# Reading a Greasy Patch Ringed by Charge: a Nanobody on a Nucleotidyl Transferase Domain

## The site and the starting design

How does a binder hold a surface that is oily in the middle and charged around the edge? That is the problem posed by our target, a polymerase nucleotidyl transferase domain-containing protein from Aurantimonadaceae. Its helices offer F71 and A72, with the acids E67, E75 and D76 close by. A strand running from L85 to L88 offers backbone as well as side chains, D55 and D86 add more negative charge, and R91 and T92 sit on another helix.

Target sequence: MAAVTISERKTREAARRSQAAARVAARLQNFARDEGGRFVLFGSAARGTMSYKSDFDVLVDFPLEREHAAFAFLEDLCRSEGLDLDALTLRTMSEVFLHRNQADLRVLA

The binder is a nanobody, and both chains are numbered sequentially.

Starting nanobody: QVQLVESGGGSVQAGGSLRLSCAASGKTSSLLRVGWFRQAPGKEREGVAALMTITGRTYYADSVKGRFTVSLDNAKNTVYLQMNSLKPEDTALYYCAAALSIRGSGLDPDKYAYWGQGTQVTVSA

Structure prediction before any mutation:
Amino acid sequence: MAAVTISERKTREAARRSQAAARVAARLQNFARDEGGRFVLFGSAARGTMSYKSDFDVLVDFPLEREHAAFAFLEDLCRSEGLDLDALTLRTMSEVFLHRNQADLRVLA
Amino acid sequence: QVQLVESGGGSVQAGGSLRLSCAASGKTSSLLRVGWFRQAPGKEREGVAALMTITGRTYYADSVKGRFTVSLDNAKNTVYLQMNSLKPEDTALYYCAAALSIRGSGLDPDKYAYWGQGTQVTVSA
């Protein structure tokens, strides 16, 4: 059996991550609509250009009383799908960063 | 904008216990993960324990599982590390750290934005 190349393994993992991200995004959309908040994808997840090592970058923007449920849902979902979560809130994200990257954001609400 | 101050270090015999404290001040509502790291002389800083501030979920290095417990008192903005069944190899300078995002298990020092000055723990045989 011919060995799978490094390039082939990276391509397969990138495809896996992209497919997982699509499933996760759909479920995050439903949760946000139902629970009254939003998830905002950014970086390669938002652009649809995830690589074999890309994080799933998510801003969690929910009322404080809903944050526990939103983070728990997000963490469990990413764990089950094998995505490397990188999550943060508006308390940590620069308004300058959000403004400069508007075209690269994908809002799930 | 966040300051972290550790306390509670000291000397103890093997088998003993210590509880480290880390008082956080400043813009602490922005912190999503807090963690404890340690560094023995001549060694690299290594992650010991981490806690996600919103959900309370915890992560531990294999070498301390079952012996150490990390916890957070939100009312006091204080992170604790309860260290039981201490061994000489636990001797190190212990650092409190905090992060603005969740990434990985929380044991990677490169993912932490704020650091305390450290508190010494010495465990004698």

In this first template, CDR1 meets R91 through S29 and S30, while L32 packs on F71, L88 and T89. CDR2 lays M52, I54 and T55 against F71 and sets R57 beside E75 and D76. CDR3 pairs the backbone of I102 with A87 and points R103 at D55. Structures and binding effects alike are computed here: plausible model guesses, not measurements.

## CDR1 and CDR3 around R91 and F71

Does S29F confer improved predicted recognition of the target? The substitution puts a large aromatic ring in CDR1, where the small S29 uses its backbone to hydrogen-bond target R91.

Result: No, predicted recognition worsens, and the template stays as it was. F29 makes only slight contact with R91, and the backbone hydrogen bond is gone. The bulk of the ring probably disturbs that close approach.

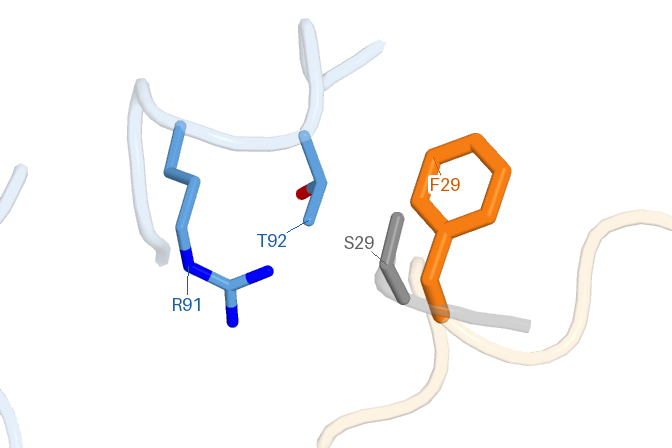
S29F beside target residues R91 and T92, with the old side chain in gray, the new one in orange and the target in blue. Each close-up shows one of several predicted models, with close polar atoms joined by dashes; the text goes by what most predictions agree on, which may be fewer bonds.

Is the L32M variant predicted to be a stronger or weaker binder than the template? L32, also in CDR1, packs on target F71, L88 and T89. Methionine is still hydrophobic, but longer and more flexible.

Result: Weaker, by prediction, so L32 is kept. M32 holds F71 and T89 but loses L88. Nearby, S29 loses its bond to R91 and L100 its packing on T92, while binder R33 gains a salt bridge with E75. The likely reason is that the flexible chain fills this spot less well.

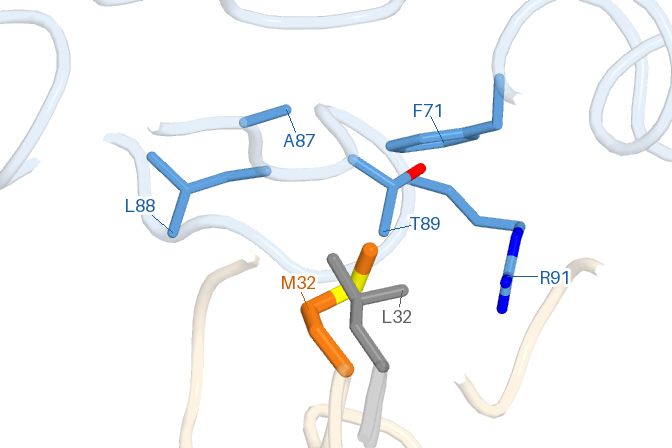
L32M near target residues F71, A87, L88, T89 and R91.

Does the I102N variant gain or lose predicted affinity? In CDR3, I102 packs its side chain on target F71 while its backbone pairs with A87. The substitution swaps an oily side chain for a polar one.

Result: It loses affinity in the model, and I102 remains. The backbone pairing with A87 survives, and N102 hydrogen-bonds E75, but the packing on F71 disappears. Presumably that hydrophobic contact is worth more than the new polar one.

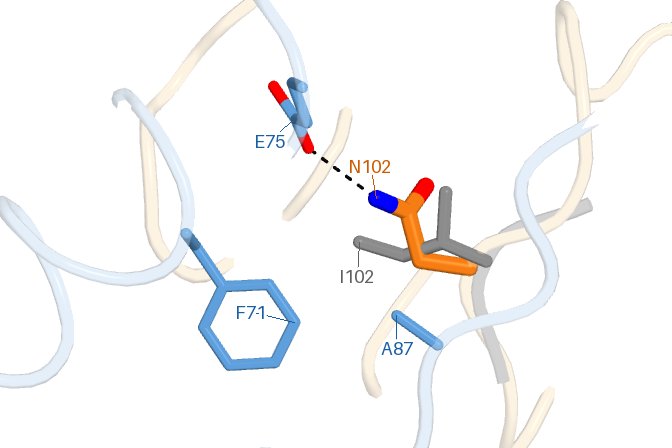
I102N near target residues F71, E75 and A87.

## CDR2 over the F71 helix

Relative to the template, is the I54F variant predicted to be a tighter or a looser binder? I54 packs on target E67 and F71. Phenylalanine keeps the oily character but is larger, flat and aromatic.

Result: Much looser, by prediction; the template is unchanged. The model cannot settle on a reliable placement for this variant, so there are no new contacts to read. Perhaps the ring is simply too big for the space.

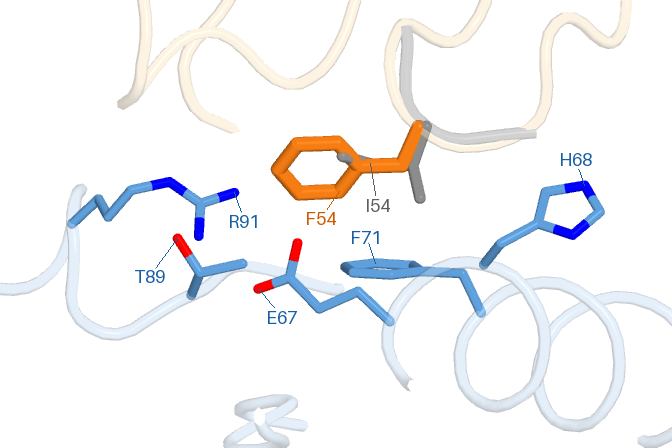
I54F laid onto the earlier design's pose, near target residues E67, H68, F71, T89 and R91.

Does the R57W variant bind more tightly than the template in the model? R57 packs on target E75 and forms salt bridges with E75 and D76. Tryptophan brings a large aromatic surface but no positive charge.

Result: No, far less tightly, as predicted, and R57 stays. Again no trustworthy pose emerges, so the contacts cannot tell us why. Losing the positive charge opposite two acids is a reasonable suspect.

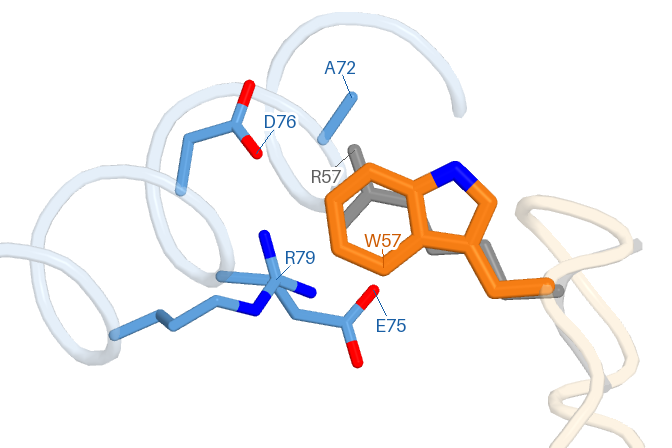
R57W near target residues A72, E75, D76 and R79.

Does I54L, a gentler substitution at position 54, improve predicted recognition? Leucine has the same atoms as isoleucine, branched at a different point. Remember that I54 touches both E67 and F71.

Result: No, predicted recognition worsens greatly, and I54 is retained. L54 still packs on F71 and its backbone hydrogen-bonds H68, but contact with E67 is lost. Elsewhere, G104 pairs with the L85 backbone and R103 loses its salt bridge with D55. These shifts hardly account for so large a drop; side-chain shape may matter here.

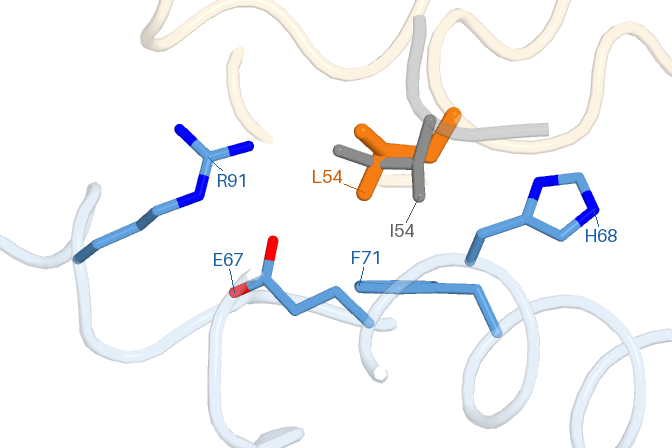
I54L near target residues E67, H68, F71 and R91.

Is the S30N + Y59F variant a stronger or weaker binder than the template, by prediction? S30, in CDR1, packs on target R91 and T92. Y59, at the edge of CDR2, has only a marginal contact with E75, and phenylalanine removes its hydroxyl.

Result: Weaker in the model, so neither substitution is carried forward. N30 keeps both of its contacts, while F59 has no lasting one. R33 gains a salt bridge with E75, but S29 loses its bond to R91 and L32 its packing on F71. Those losses may explain the decline, though we cannot say which substitution is responsible.

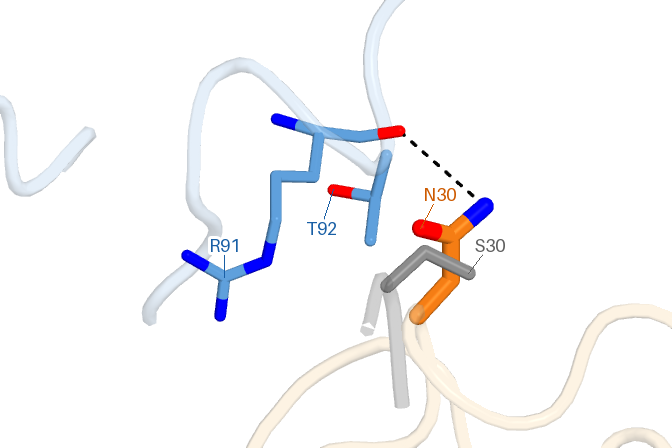
S30N near target residues R91 and T92.

Does the M52F variant gain or lose predicted affinity? M52 packs on target F71 from CDR2. The substitution replaces a flexible hydrophobic chain with a rigid aromatic ring.

Result: It loses affinity, the model suggests, and M52 stays for now. F52 packs on F71 and also on E75, and Y59 gains a hydrogen bond to E75, yet L32 lets go of F71. An oily ring against a charged acid is probably a poor match.

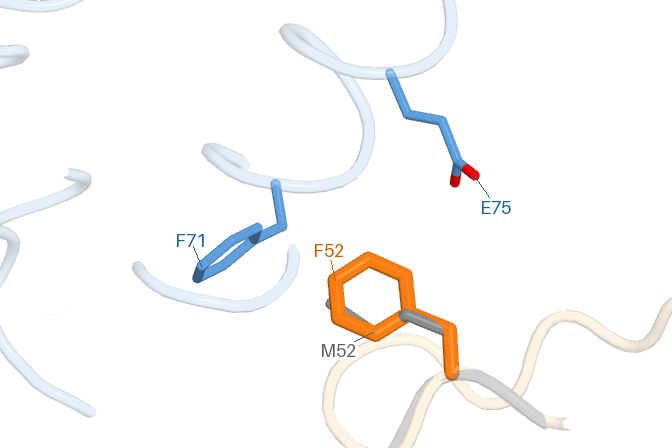
M52F near target residues F71 and E75.

## CDR3 along the strand, and the approach to E75

Relative to the template, is the M52N + G104S variant predicted to be tighter or looser? M52 packs on target F71. G104, in CDR3, has no side chain and only grazes L85. Both positions receive small polar groups.

Result: Tighter, by prediction, and both substitutions join the template. N52 hydrogen-bonds E75. The S104 side chain hydrogen-bonds the backbone of L83 and L85 and packs on D84, while its own backbone pairs with L85. Y59 also bonds E75, and I102 now packs there, though L32 loses F71. New polar partners probably help, but the two contributions are not separated.

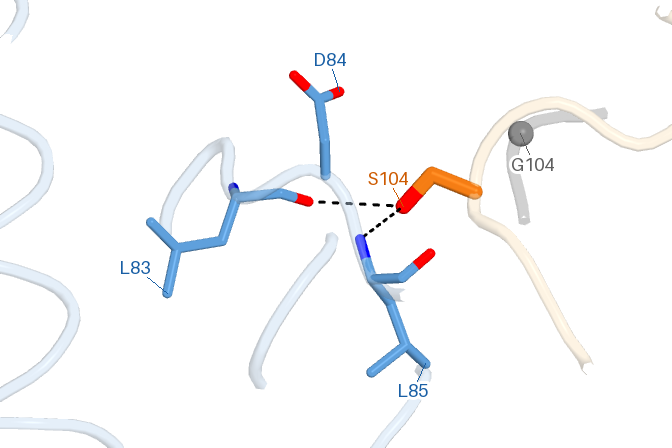
G104S near target residues L83, D84 and L85.

Does S105R make the variant bind more tightly than the new template, as modelled? S105, next door, has no lasting contact with the target. Arginine adds length and positive charge in a neighborhood containing D84.

Result: No, just about as tightly in the prediction, so S105 stays. R105 comes only marginally close to D84. Opposite charge nearby seems to bring little when no firm contact forms.

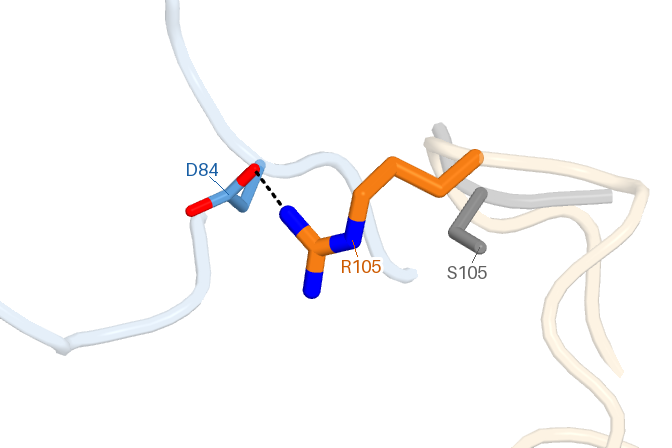
S105R near target residue D84.

Does S29E improve predicted recognition? We return to the CDR1 residue whose backbone hydrogen-bonds target R91, this time placing a negative side chain beside that positive one.

Result: No; predicted recognition is about the same, and the template is unchanged. E29 keeps the backbone bond and packs on R91, but no salt bridge appears. The bond that matters may be the one already there.

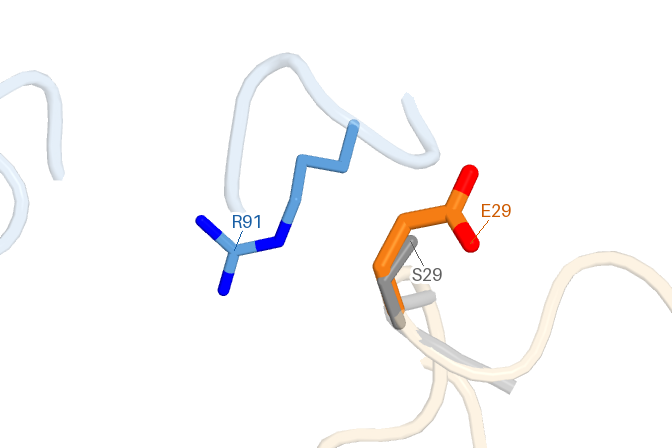
S29E near target residue R91.

Is the R103S variant stronger or weaker than the template, by prediction? R103 forms salt bridges with target D55 and D86 and packs on D86. Serine is short and uncharged.

Result: Neither; the model puts it about on par, and R103 is kept. S103 has just a faint contact with L85. However, binder K111 now forms a salt bridge with D55, and R57 trades packing on A72 for packing on E75. The substitute positive charge may offset the loss.

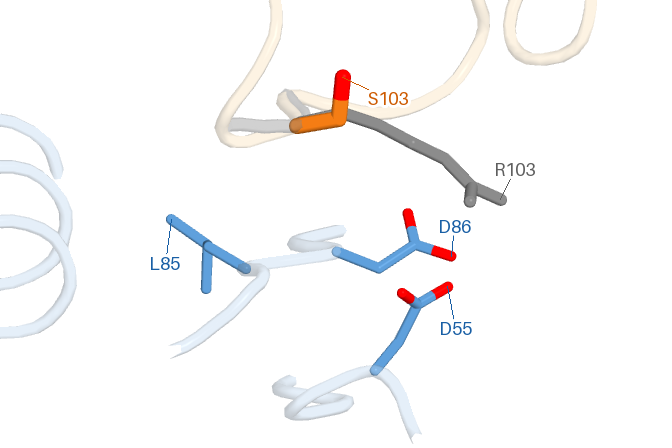
R103S near target residues D55, L85 and D86.

Does the G106Y variant gain or lose predicted affinity? G106, farther along CDR3, has no steady contact with the target. The substitution gives a bare position a large side chain with a hydroxyl at its end.

Result: It gains affinity, by prediction, and Y106 enters the template. The tyrosine hydrogen-bonds E75, and the R103 side chain now bonds the L85 backbone. In exchange, L32 loses L88 and Y59 loses its bond to E75. A polar group that reaches the acid is the likely benefit.

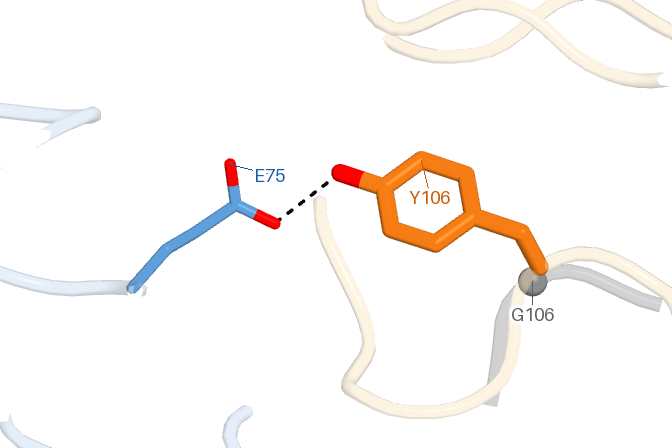
G106Y near target residue E75.

## Both sides of the updated template

Relative to this template, is the T55V variant predicted to be tighter or looser? T55, in CDR2, hydrogen-bonds target H68 through its backbone and packs on H68, F71 and A72. Valine is similar in size but lacks the hydroxyl.

Result: Neither; predicted affinity roughly matches the template, which stands. V55 keeps the backbone bond and the packing on F71 and A72, losing only the packing on H68. The S30 side chain gains a bond to the R91 backbone. Similar size probably explains the tolerance.

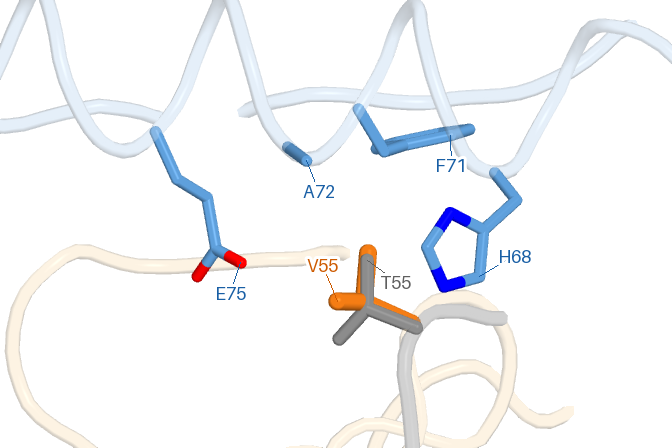
T55V near target residues H68, F71, A72 and E75.

Does the N52R variant bind more tightly than the template in the model? N52 hydrogen-bonds target E75. Arginine offers that acid a full positive charge, on a much longer side chain.

Result: No, less tightly, as predicted, so N52 stays. R52 does form a salt bridge with E75 and packs on it, but Y106 loses its bond to the same acid and R103 its bond to the L85 backbone. The larger side chain may displace good neighbors.

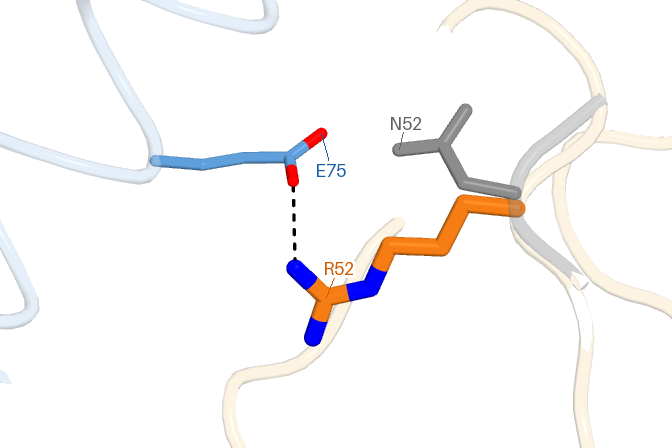
N52R near target residue E75.

Does S30G confer improved predicted recognition? S30 packs on target R91 in CDR1, and glycine removes its side chain altogether.

Result: No; predicted recognition is about unchanged, and S30 is kept. G30 has only loose contact with R91 and T92, while L32 regains its packing on F71. The serine side chain appears to contribute little.

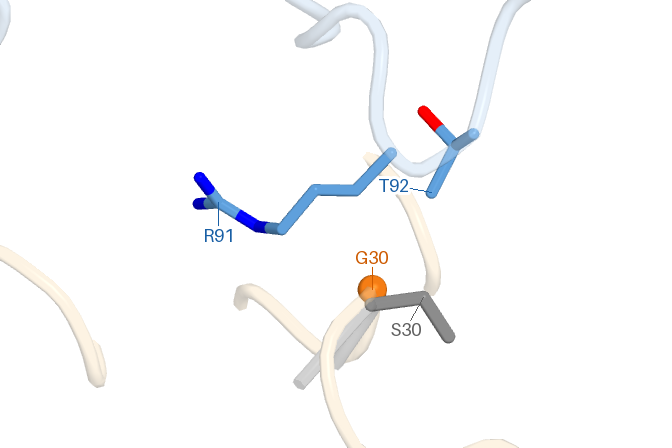
S30G near target residues R91 and T92.

Is the T55Q + I102N variant a stronger or weaker predicted binder? T55 bonds H68 through its backbone and packs on H68, F71 and A72. I102 packs on F71 and E75 and pairs its backbone with A87. Both substitutions bring in polar amides.

Result: Far weaker, by prediction; neither is adopted. Q55 packs on F71 and A72 and bonds E75, but its link to H68 is gone. N102 keeps only the A87 pairing, and N52 loses E75. Less oily contact with F71 is a plausible cause, in line with the earlier I102N result, but the share due to T55Q is unknown.

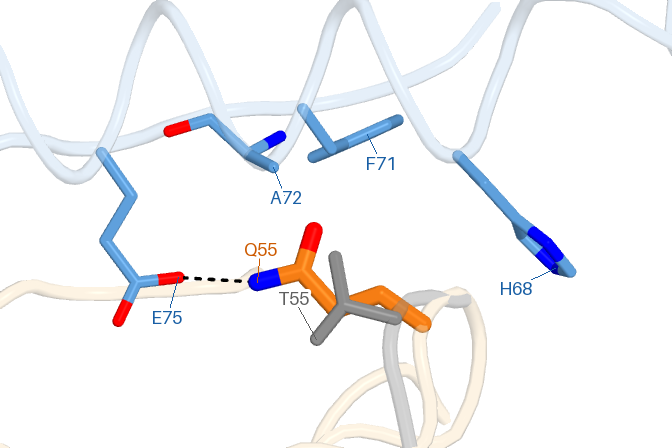
T55Q near target residues H68, F71, A72 and E75.

Does the S30E + I102Y variant gain or lose predicted affinity? S30 packs on R91; I102 holds F71, E75 and A87 as before. One substitution adds negative charge, the other a large aromatic side chain.

Result: It loses a great deal of affinity in the model, and the template holds. E30 has only weak contact with R91 and T92. Y102 packs on F71, E75, L85 and A87, bonds E75 and keeps its backbone pairing. Yet N52 loses E75, S101 loses D86 and R103 loses the L85 backbone. The bulk of Y102 may crowd its neighbors, but the pair cannot be untangled.

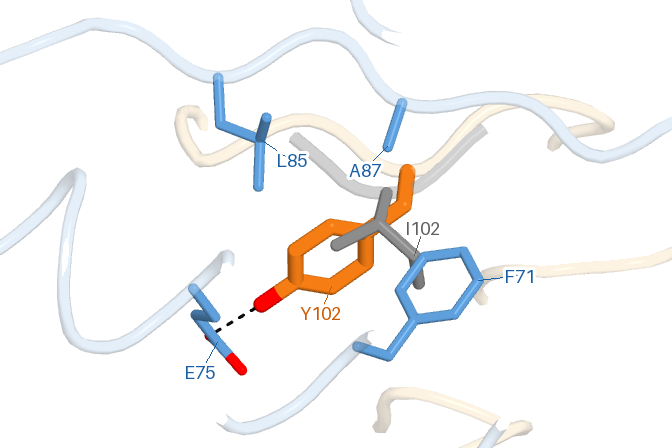
I102Y near target residues F71, E75, L85 and A87.

Relative to the template, is the S29T + Y59F variant predicted to be tighter or looser? S29 bonds R91 through its backbone, and threonine is only slightly larger. Y59 has a marginal contact with E75.

Result: Neither; predicted affinity is about the same, and the template is retained. T29 keeps the backbone bond, while F59 has no lasting contact. Little was at stake in either side chain, it seems.

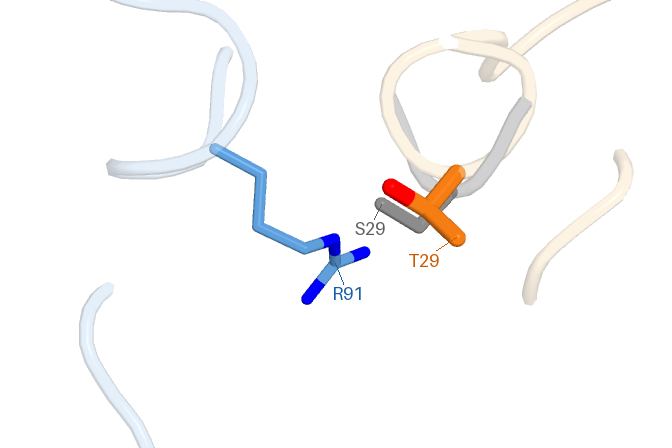
S29T near target residue R91.

The overall best design is therefore the template carrying M52N, G104S and G106Y, predicted to bind far better than the starting nanobody.

Final nanobody: QVQLVESGGGSVQAGGSLRLSCAASGKTSSLLRVGWFRQAPGKEREGVAALNTITGRTYYADSVKGRFTVSLDNAKNTVYLQMNSLKPEDTALYYCAAALSIRSSYLDPDKYAYWGQGTQVTVSA

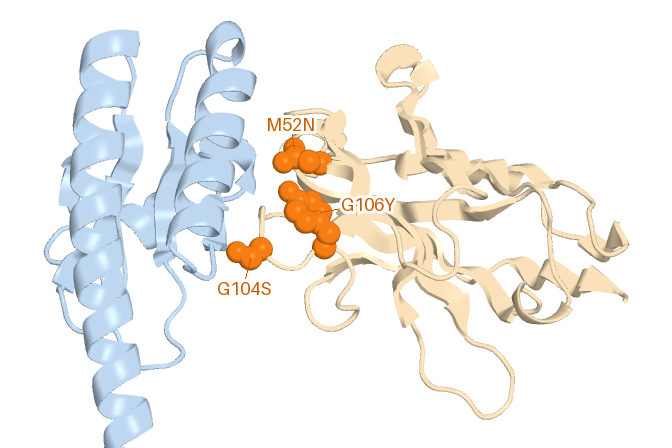
The whole final complex, with the target in pale blue, the binder in pale orange and the side chains that differ from the start as orange spheres.

## What this target wants from a binder

What, then, do the predictions favor? At the oily center, around F71, they favor compact aliphatic side chains: isoleucine at 54, where both leucine and phenylalanine do much worse, and isoleucine at 102, where asparagine alone is worse. Tyrosine at 102 fails too, though only in company with S30E. L32 is preferred over methionine.

Around E75, the predictions favor polar groups that can share the acid. N52 and Y106 both hydrogen-bond it in the final model, whereas phenylalanine or arginine at 52 does worse. N52 arrived together with S104, so its own value is unproven; Y106 earned its place alone. R57 faces D76 and should keep its charge, judging by the one replacement tried.

Along the strand, S104 is a sensible choice for reaching the backbone of L83 and L85, with the same shared credit. R103 can apparently be spared when K111 covers D55.

At R91, keep the backbone bond from position 29: glutamate preserves it without predicted loss, as does threonine alongside Y59F, while phenylalanine breaks it. S30 tolerates glycine and T55 tolerates valine, so these positions offer some freedom. Above all, avoid bulk that gains one contact at the expense of its neighbors.